Nanobody design against UPF0398 protein spyM18_1659

The target is UPF0398 protein spyM18_1659 from Streptococcus pyogenes serotype M18.

Target sequence: MTAILITGYRSFEIGIFDHKDPRVSIIKQAIRKDLIGYLENGVDWFIFTGNLGFEQWALEVANELKEEYPLQIATIFLFETHGDKWNEKNQEVLSQFKAVDFVKYYFPNYEQPTQFSQYYQFLLEKTEGAYVFYDTENETNLKYFLKKAKDMPHYQLLLLTFDRLNDMSQS

Starting nanobody, numbered sequentially along the chain: QLQLVESGGGLVQAGGSMRLSCAASGFSNIVLMGWHRQAPGKQRELVAKIAGLFDDYDDSVKGRFTISRDNTKNTVYLQMNSLKVEDTAVYYCAAETRSGSTTTDYWGQGTQVTVSS

Folding the sequences together gives this model.
Amino acid sequence: MTAILITGYRSFEIGIFDHKDPRVSIIKQAIRKDLIGYLENGVDWFIFTGNLGFEQWALEVANELKEEYPLQIATIFLFETHGDKWNEKNQEVLSQFKAVDFVKYYFPNYEQPTQFSQYYQFLLEKTEGAYVFYDTENETNLKYFLKKAKDMPHYQLLLLTFDRLNDMSQS
Amino acid sequence: QLQLVESGGGLVQAGGSMRLSCAASGFSNIVLMGWHRQAPGKQRELVAKIAGLFDDYDDSVKGRFTISRDNTKNTVYLQMNSLKVEDTAVYYCAAETRSGSTTTDYWGQGTQVTVSS
């Protein structure tokens, strides 16, 4: 059993506010290529954290690929309270992350900052690698997760970057 | 013929231990297995579930119960330690299978666990 963590930018972090933004289609094309590459190399689990944006688009592609590949999907939420205050439109996306093959809530609620590092350590220990939409040209808190992943021996990290998306849009 | 066969239930004193087993036969594509329980006058509730290397527990049993699976035998176990009277219930094995995009749930007949004070 081989599991890959899938995470990345939230839509607002890259200036995407509408699902019909033409960049979404280009991003989903990249996702499809990369996820097929994983599946053809024996990956059988994709793991999400339940965030809007990249993870939402990747989940849509993964659900389509489940019809063709022996793929299972899990969402491991940090808190049971994740998304409780989201608006109605975003609650619909949250329900998609809950309608996967396995759902776990790591903590009931926020109590202290160490919960974040414990959660990320759990994700890194339960996965063989991560597929992350991130570019050093647009830094977010993902840089802390990526630094931790890069320090792990044998952890397979694949970044989707703006350069890769530009190359795909030019061809 | 698809079957889930539970075993291991019975009477145990509070503070004791018990191990439940559930053998799945005839299944070709089990994606998740788990244990549920139903106490008298209560709704059936999830106790523990396992899928691949991932497991999860109801808060009331965390640290006391451990779910595990032997994939070579299609058997799931529930190790129950530090049992309390409140753990008294009928325990049901459950399995989910996938065929294409469709998932199907199967249930065992249940086994009684009684914890005496």
């Amino acid at each position: 059993m081989t599991a890959i963590l899938i995470t990345g930018y939230r839509s607002f972090e890259i200036g995407i506010f509408d699902h019909k933004d033409p960049r979404v289609s280009i991003i989903k094309q990249a996702i499809r290529k990369d996820l097929i590459g994983y599946l053809e190399n024996g990956v059988d689990w994709f793991i999400f954290t339940g965030n809007l944006g990249f993870e939402q688009w990747a989940l849509e592609v993964a659900n389509e690929l489940k019809e063709e590949y022996p793929l299972q999907i899990a969402t491991i939420f940090l808190f049971e309270t994740h998304g409780d205050k989201w608006n109605e439109k975003n609650q619909e996306v949250l329900s998609q992350f809950k309608a996967v093959d396995f759902v776990k809530y790591y903590f009931p609620n926020y109590e202290q900052p160490t919960q974040f590092s414990q959660y990320y350590q759990f994700l890194l220990e339960k996965t063989e690698g991560a597929y992350v939409f991130y570019d050093t040209e647009n830094e977010t808190n993902l840089k802390y997760f990526l630094k931790k992943a890069k320090d792990m021996p044998h952890y397979q990290l694949l970044l989707l970057t703006f350069d890769r998306l530009n190359d795909m849009s030019q061809s | 013929q698809l079957q889930l066969v539970e075993s291991g239930g019975g009477l145990v004193q509070a503070g004791g231990s018990m191990r439940l087993s559930c053998a799945a036969s005839g299944f070709s594509n089990i994606v998740l297995m788990g244990w549920h329980r139903q106490a008298p006058g209560k709704q059936r509730e999830l106790v523990a579930k396992i899928a691949g290397l991932f497991d999860d527990y109801d808060d009331s049993v965390k640290g006391r119960f451990t779910i595990s699976r032997d994939n070579t035998k299609n058997t799931v176990y529930l190790q129950m330690n530090s049992l309390k009277v409140e753990d008294t219930a009928v325990y049901y094995c459950a399995a989910e299978t996938r065929s294409g995009s469709t998932t199907t749930d199967y249930w065992g007949q249940g086994t009684q666990v009684t914890v005496s004070s």

Every structure and outcome here is a computed prediction, and none comes from a binding experiment.

1. With A51L and F54Y in the binder's CDR2, predicted binding weakens sharply. In the starting design, A51 lies against target W45 and F102, while F54 nestles among target W45, I47, I76, F102 and K126. The variant cannot be placed on the target with confidence. This largely nonpolar patch may lack room for leucine or may disfavor tyrosine's hydroxyl, but the effects cannot be separated. The starting sequence remains the working design.

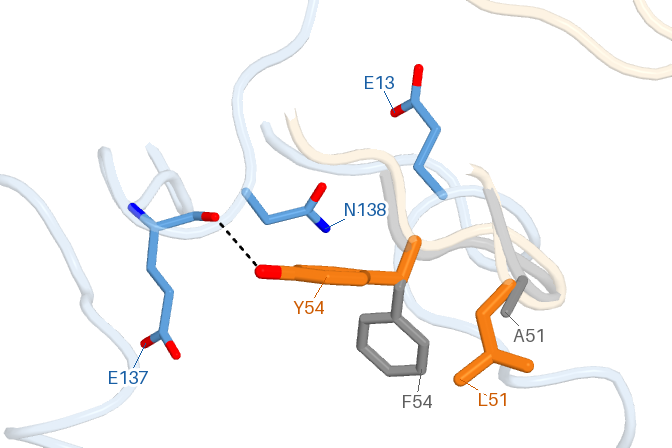
F54Y and A51L with the old binder overlaid on the new pose, showing old side chains in gray, new ones in orange and target E13, E137 and N138 in blue. Throughout, dashed lines are the polar contacts of just the one model drawn; the text follows the consensus of the predictions, so the two can differ.

2. What happens to modelled binding with F54Q and R98D is that it falls steeply. Glutamine removes the aromatic ring from CDR2, and aspartate reverses the CDR3 charge that forms a salt bridge with target D101. Either could be costly, but there is no reliable pose from which to read new contacts. Neither replacement is kept.

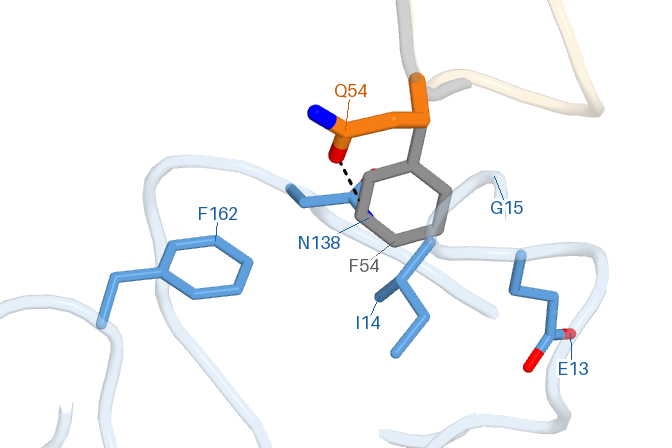
F54Q with the old binder overlaid on the new pose, alongside target E13, I14, G15, N138 and F162.

3. For L53W, the predicted consequence is much worse binding. Binder L53, in CDR2, hydrogen-bonds to target K126 through its backbone, whereas the tryptophan variant has no dependable placement. Tryptophan offers the same backbone groups, so its bulk is the likelier problem, perhaps keeping the loop from seating. The working design is unchanged.

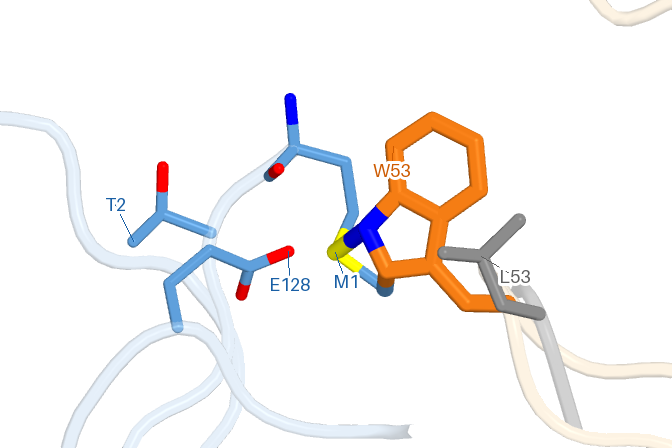
L53W with target M1, T2 and E128.

4. The outcome of A51W, D56Q and R98Y is a large loss of predicted binding. Together they put a big ring where binder A51 meets target W45 and F102, and remove the charges that pair binder D56 with target K104 and binder R98 with target D101. The resulting complex is too uncertain to interpret, and no single replacement can be blamed. All are dropped.

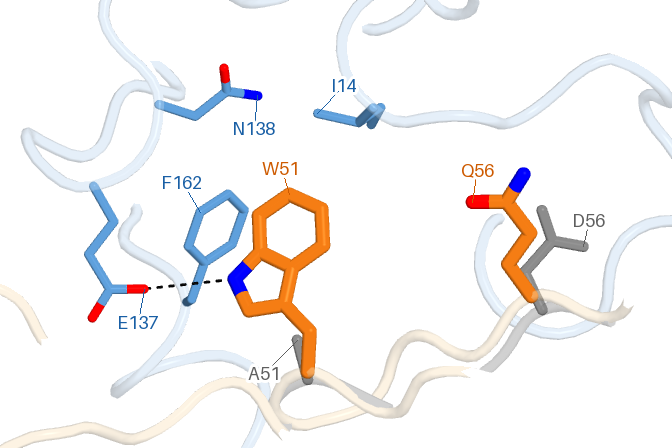
A51W and D56Q with the old binder overlaid on the new pose, alongside target I14, E137, N138 and F162.

5. In the L53P variant, the binder's modelled hold on the target is stronger. Proline keeps the backbone hydrogen bond to target K126 and also rests against target M1 and W45. Next door, binder F54 trades contact with target W45 for F122, and binder R98 comes to lie along target K66. A compact, rigid ring may settle CDR2 into a space that tryptophan overfills. L53P enters the working design.

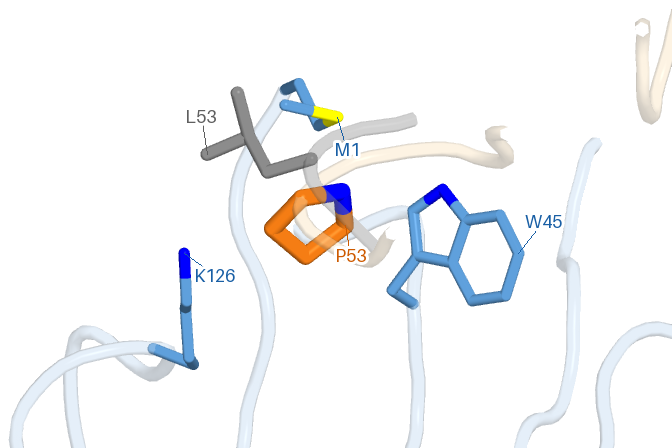
L53P with target M1, W45 and K126.

6. With V31N in CDR1, computed binding probably weakens. Valine sits against target Q72 and D101; asparagine stays against D101 and hydrogen-bonds to its backbone and to Q72. Among other shifts, binder F54 regains target W45, but binder P53 loses target M1 and binder D56 fits less closely against target K104. The new hydrogen bonds may not repay the cost of stripping water from an amide. Valine stays.

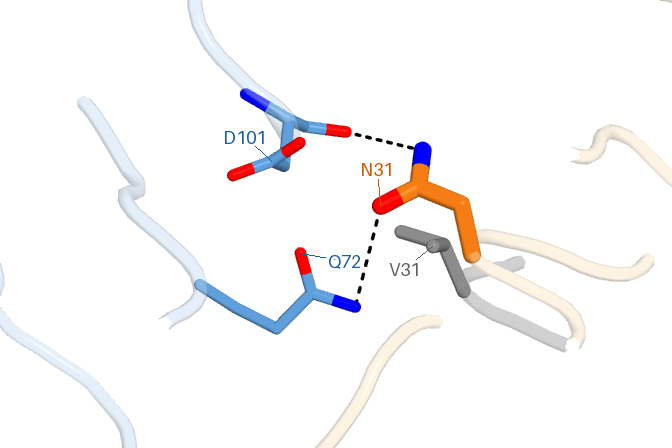
V31N with target Q72 and D101.

7. What happens to predicted binding with A51G and T103S is that it goes up. Without alanine's methyl group, binder position 51 only grazes target W45 and F102. Position 103, in CDR3, has no lasting target contact before or after, and binder E96 moves near the like-charged target D101. These contacts do not explain the gain. Glycine might let CDR2 relax, but neither replacement is tested alone. Both are carried forward.

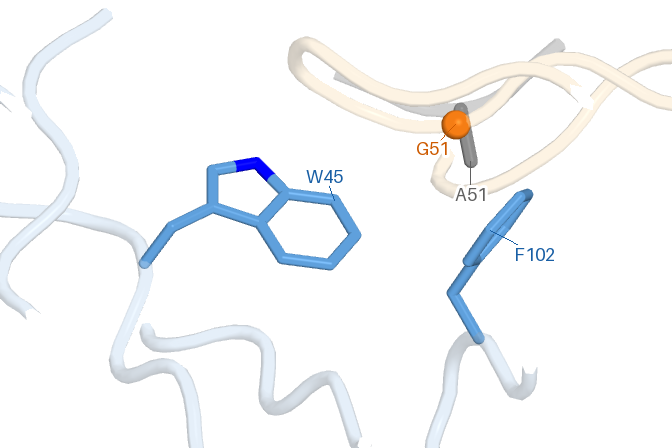
A51G with target W45 and F102.

8. For V31L and G52Y, the modelled consequence is far worse binding. Binder G52 only brushes target M1 and W45, whereas tyrosine spreads over target M1, T2, A3, W45 and E128, adding hydrogen bonds. Binder L31 keeps target Q72 but exchanges D101 for W45. Meanwhile, binder K49 loses its hydrogen bond to the target V103 backbone, and binder D56 loosens against target K104. The added bulk may lever CDR2 away from contacts that matter more than those it gains. Neither replacement is kept.

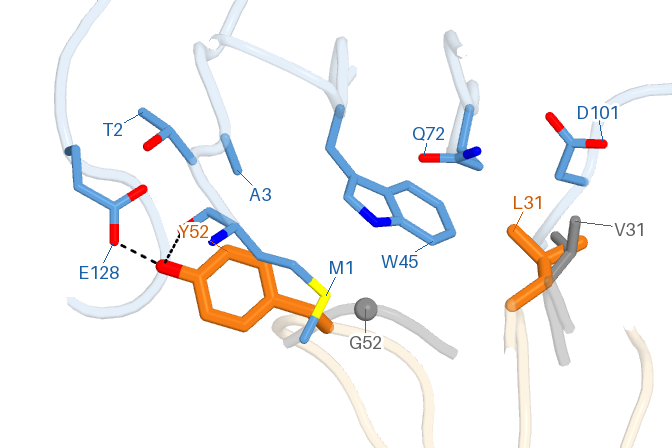
G52Y and V31L with target M1, T2, A3, W45, Q72, D101 and E128.

9. The outcome of D55T in CDR2 is a probable loss of predicted binding. Aspartate and threonine both hydrogen-bond to target K104 through the binder backbone, so the contacts offer no explanation. Aspartate's charge may help near that lysine, or branched threonine may suit the loop less well. D55 stays.

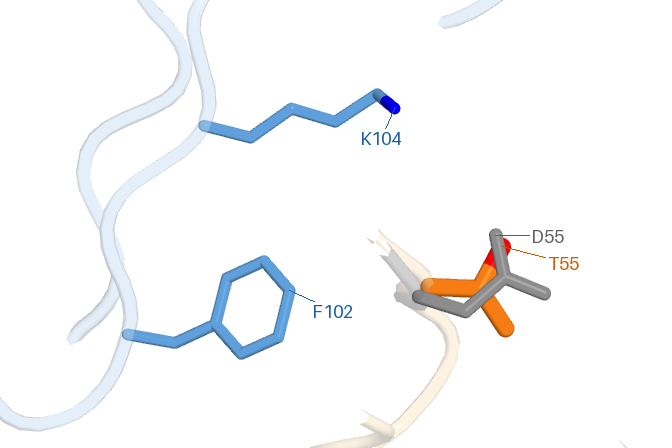
D55T with target F102 and K104.

10. In the R98W variant, the binder's predicted hold on the target is about the same. Arginine forms a salt bridge with target D101 but also lies against the positively charged target K66. Tryptophan gives up both and leans on target Y69 and P70. Relief from repulsion and new nonpolar contact may offset the lost attraction. The working design keeps R98.

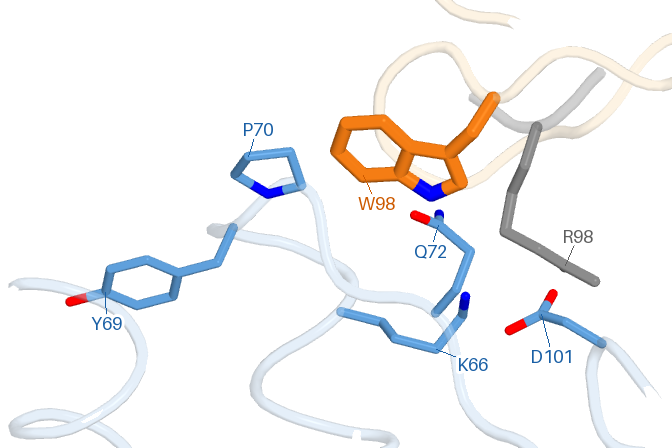
R98W with target K66, Y69, P70, Q72 and D101.

11. With D55T and S101T, modelled binding weakens. Binder T55 preserves the backbone bond to target K104, and T101 in CDR3 skims target E67, where serine has no stable contact. Binder R98 no longer rests on target K66. Binder D59 and E96 move away from like charges on the target, yet this does not rescue the variant. Step 9 suggests that D55T contributes to the loss, while the share of S101T is unclear. The pair is dropped.

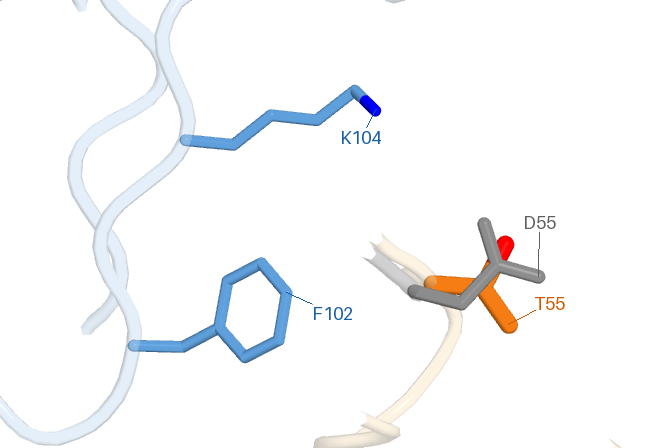
D55T with target residues F102 and K104.

12. What happens to computed binding with R98Q is that it more or less stays put. Glutamine replaces arginine's mix of attraction and repulsion with hydrogen bonds to target K66, Q72 and D101. Taken with step 10, this suggests that the salt bridge is dispensable when the side chain finds other contacts. R98 is retained.

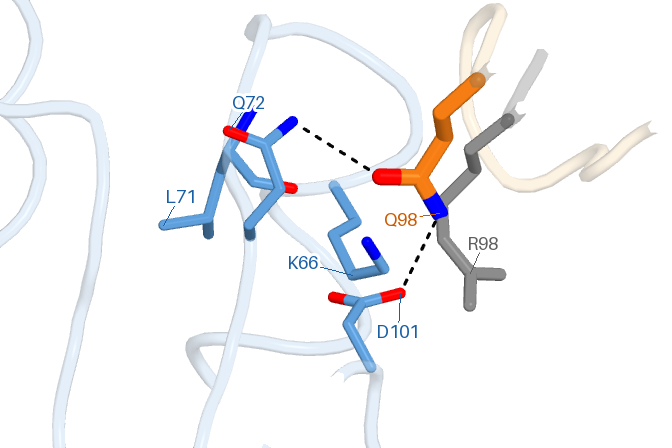
R98Q with target K66, L71, Q72 and D101.

13. For S101T and D105E, both in CDR3, the prediction is that binding holds. Neither position engages the target consistently, before or after. Other contacts shift, with binder P53 settling against target W45 and binder D56 easing off target K104, to no evident net effect. The working design is unchanged.

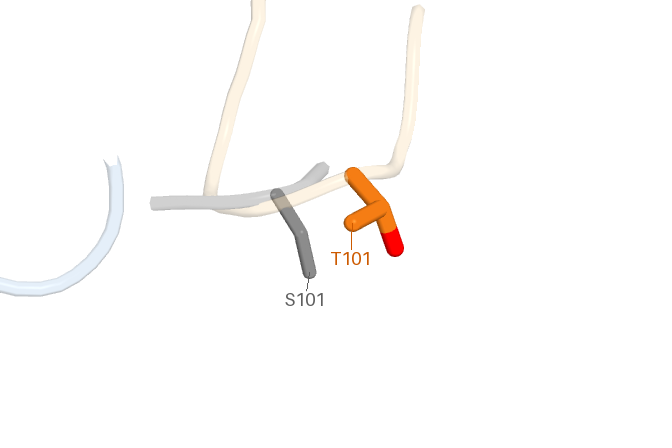
S101T, with no target residue near enough to be drawn.

14. The outcome of S101T, T102R and D105E is a slight gain in predicted binding. Binder T101 now lightly touches target E67, binder positions 102 and 105 still lack persistent contacts, and binder E96 is no longer close to target D101. Only T102R distinguishes this variant from step 13, so it appears to supply the edge in this combination. Direct contacts do not explain why, though a longer-range attraction to acidic target residues is possible. All three replacements join the working design.

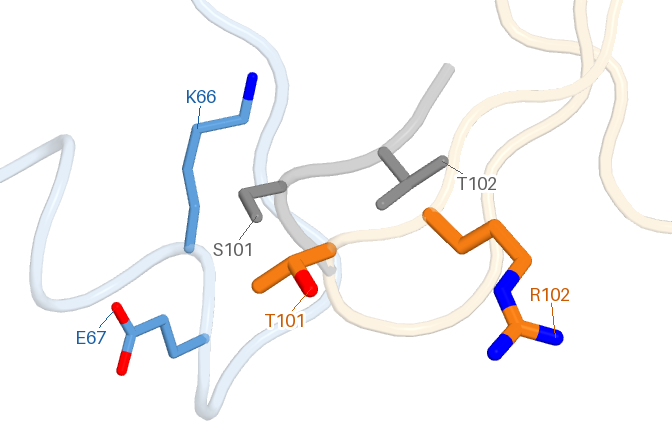
S101T and T102R with target K66 and E67.

15. In the K49L variant, the binder's modelled hold on the target is weaker. This CDR2 lysine lies against target F102 and hydrogen-bonds to the backbone of target V103. Leucine preserves the nonpolar contact but has no amino group to make the bond, which likely accounts for the loss. Binder P53 also gains target A3, while binder R98 slips off target K66. K49 stays.

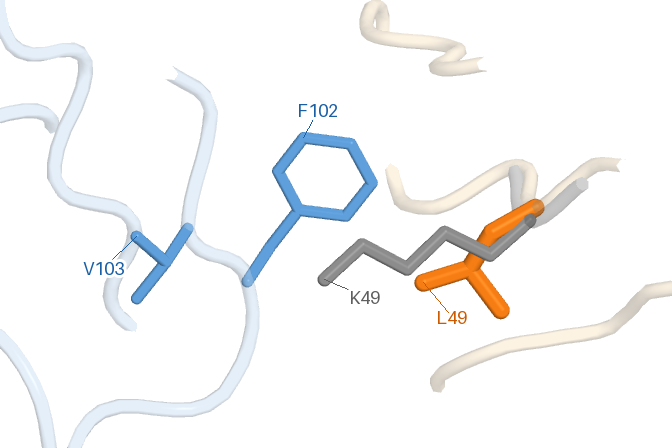
K49L with target F102 and V103.

The best design overall is the one from step 14, carrying A51G, L53P, S101T, T102R, T103S and D105E. It is predicted to bind far better than the start, and its interface is modelled with moderate confidence.

Final sequence: QLQLVESGGGLVQAGGSMRLSCAASGFSNIVLMGWHRQAPGKQRELVAKIGGPFDDYDDSVKGRFTISRDNTKNTVYLQMNSLKVEDTAVYYCAAETRSGTRSTEYWGQGTQVTVSS

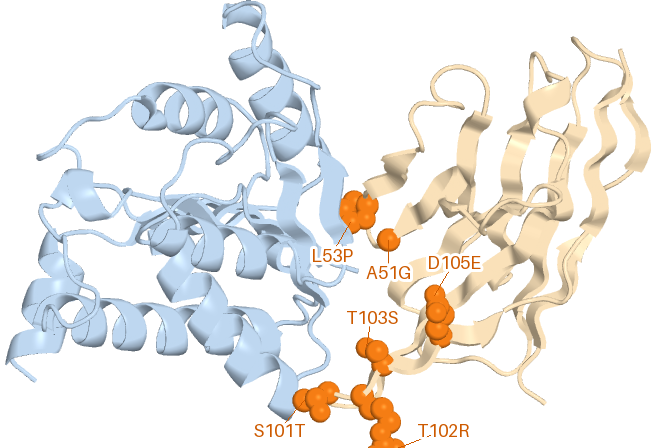
The whole final complex, with the target in pale blue, the binder in pale orange and the side chains that differ from the start as orange spheres.

The predictions favor a binder whose CDR2 fits closely onto the nonpolar patch around target F102. Binder F54 is the centerpiece, contacting target I47, A74, I76, F102, F122 and K126. Phenylalanine is the safest choice there, although its more polar substitutes appear only alongside other replacements. Just before it, the predictions favor compact residues: glycine at 51 and 52, and proline at 53, against target M1. Every variant that enlarges one of these three positions is predicted to bind far worse, even when it gains contacts.

Around that core, the favored binder keeps its polar anchors: lysine at 49 to reach the target V103 backbone, aspartate at 56 for the salt bridge with target K104, and probably aspartate at 55. In CDR1, L32 lies against target F102, and nonpolar V31, against target Q72, is probably preferable to asparagine.

CDR3 looks more permissive. Arginine, glutamine and tryptophan serve about equally at binder position 98, and arginine at 102 gives a small predicted benefit alongside T101 and E105. What the predictions mainly disfavor is crowding CDR2 or giving up the hydrogen bond made by binder K49.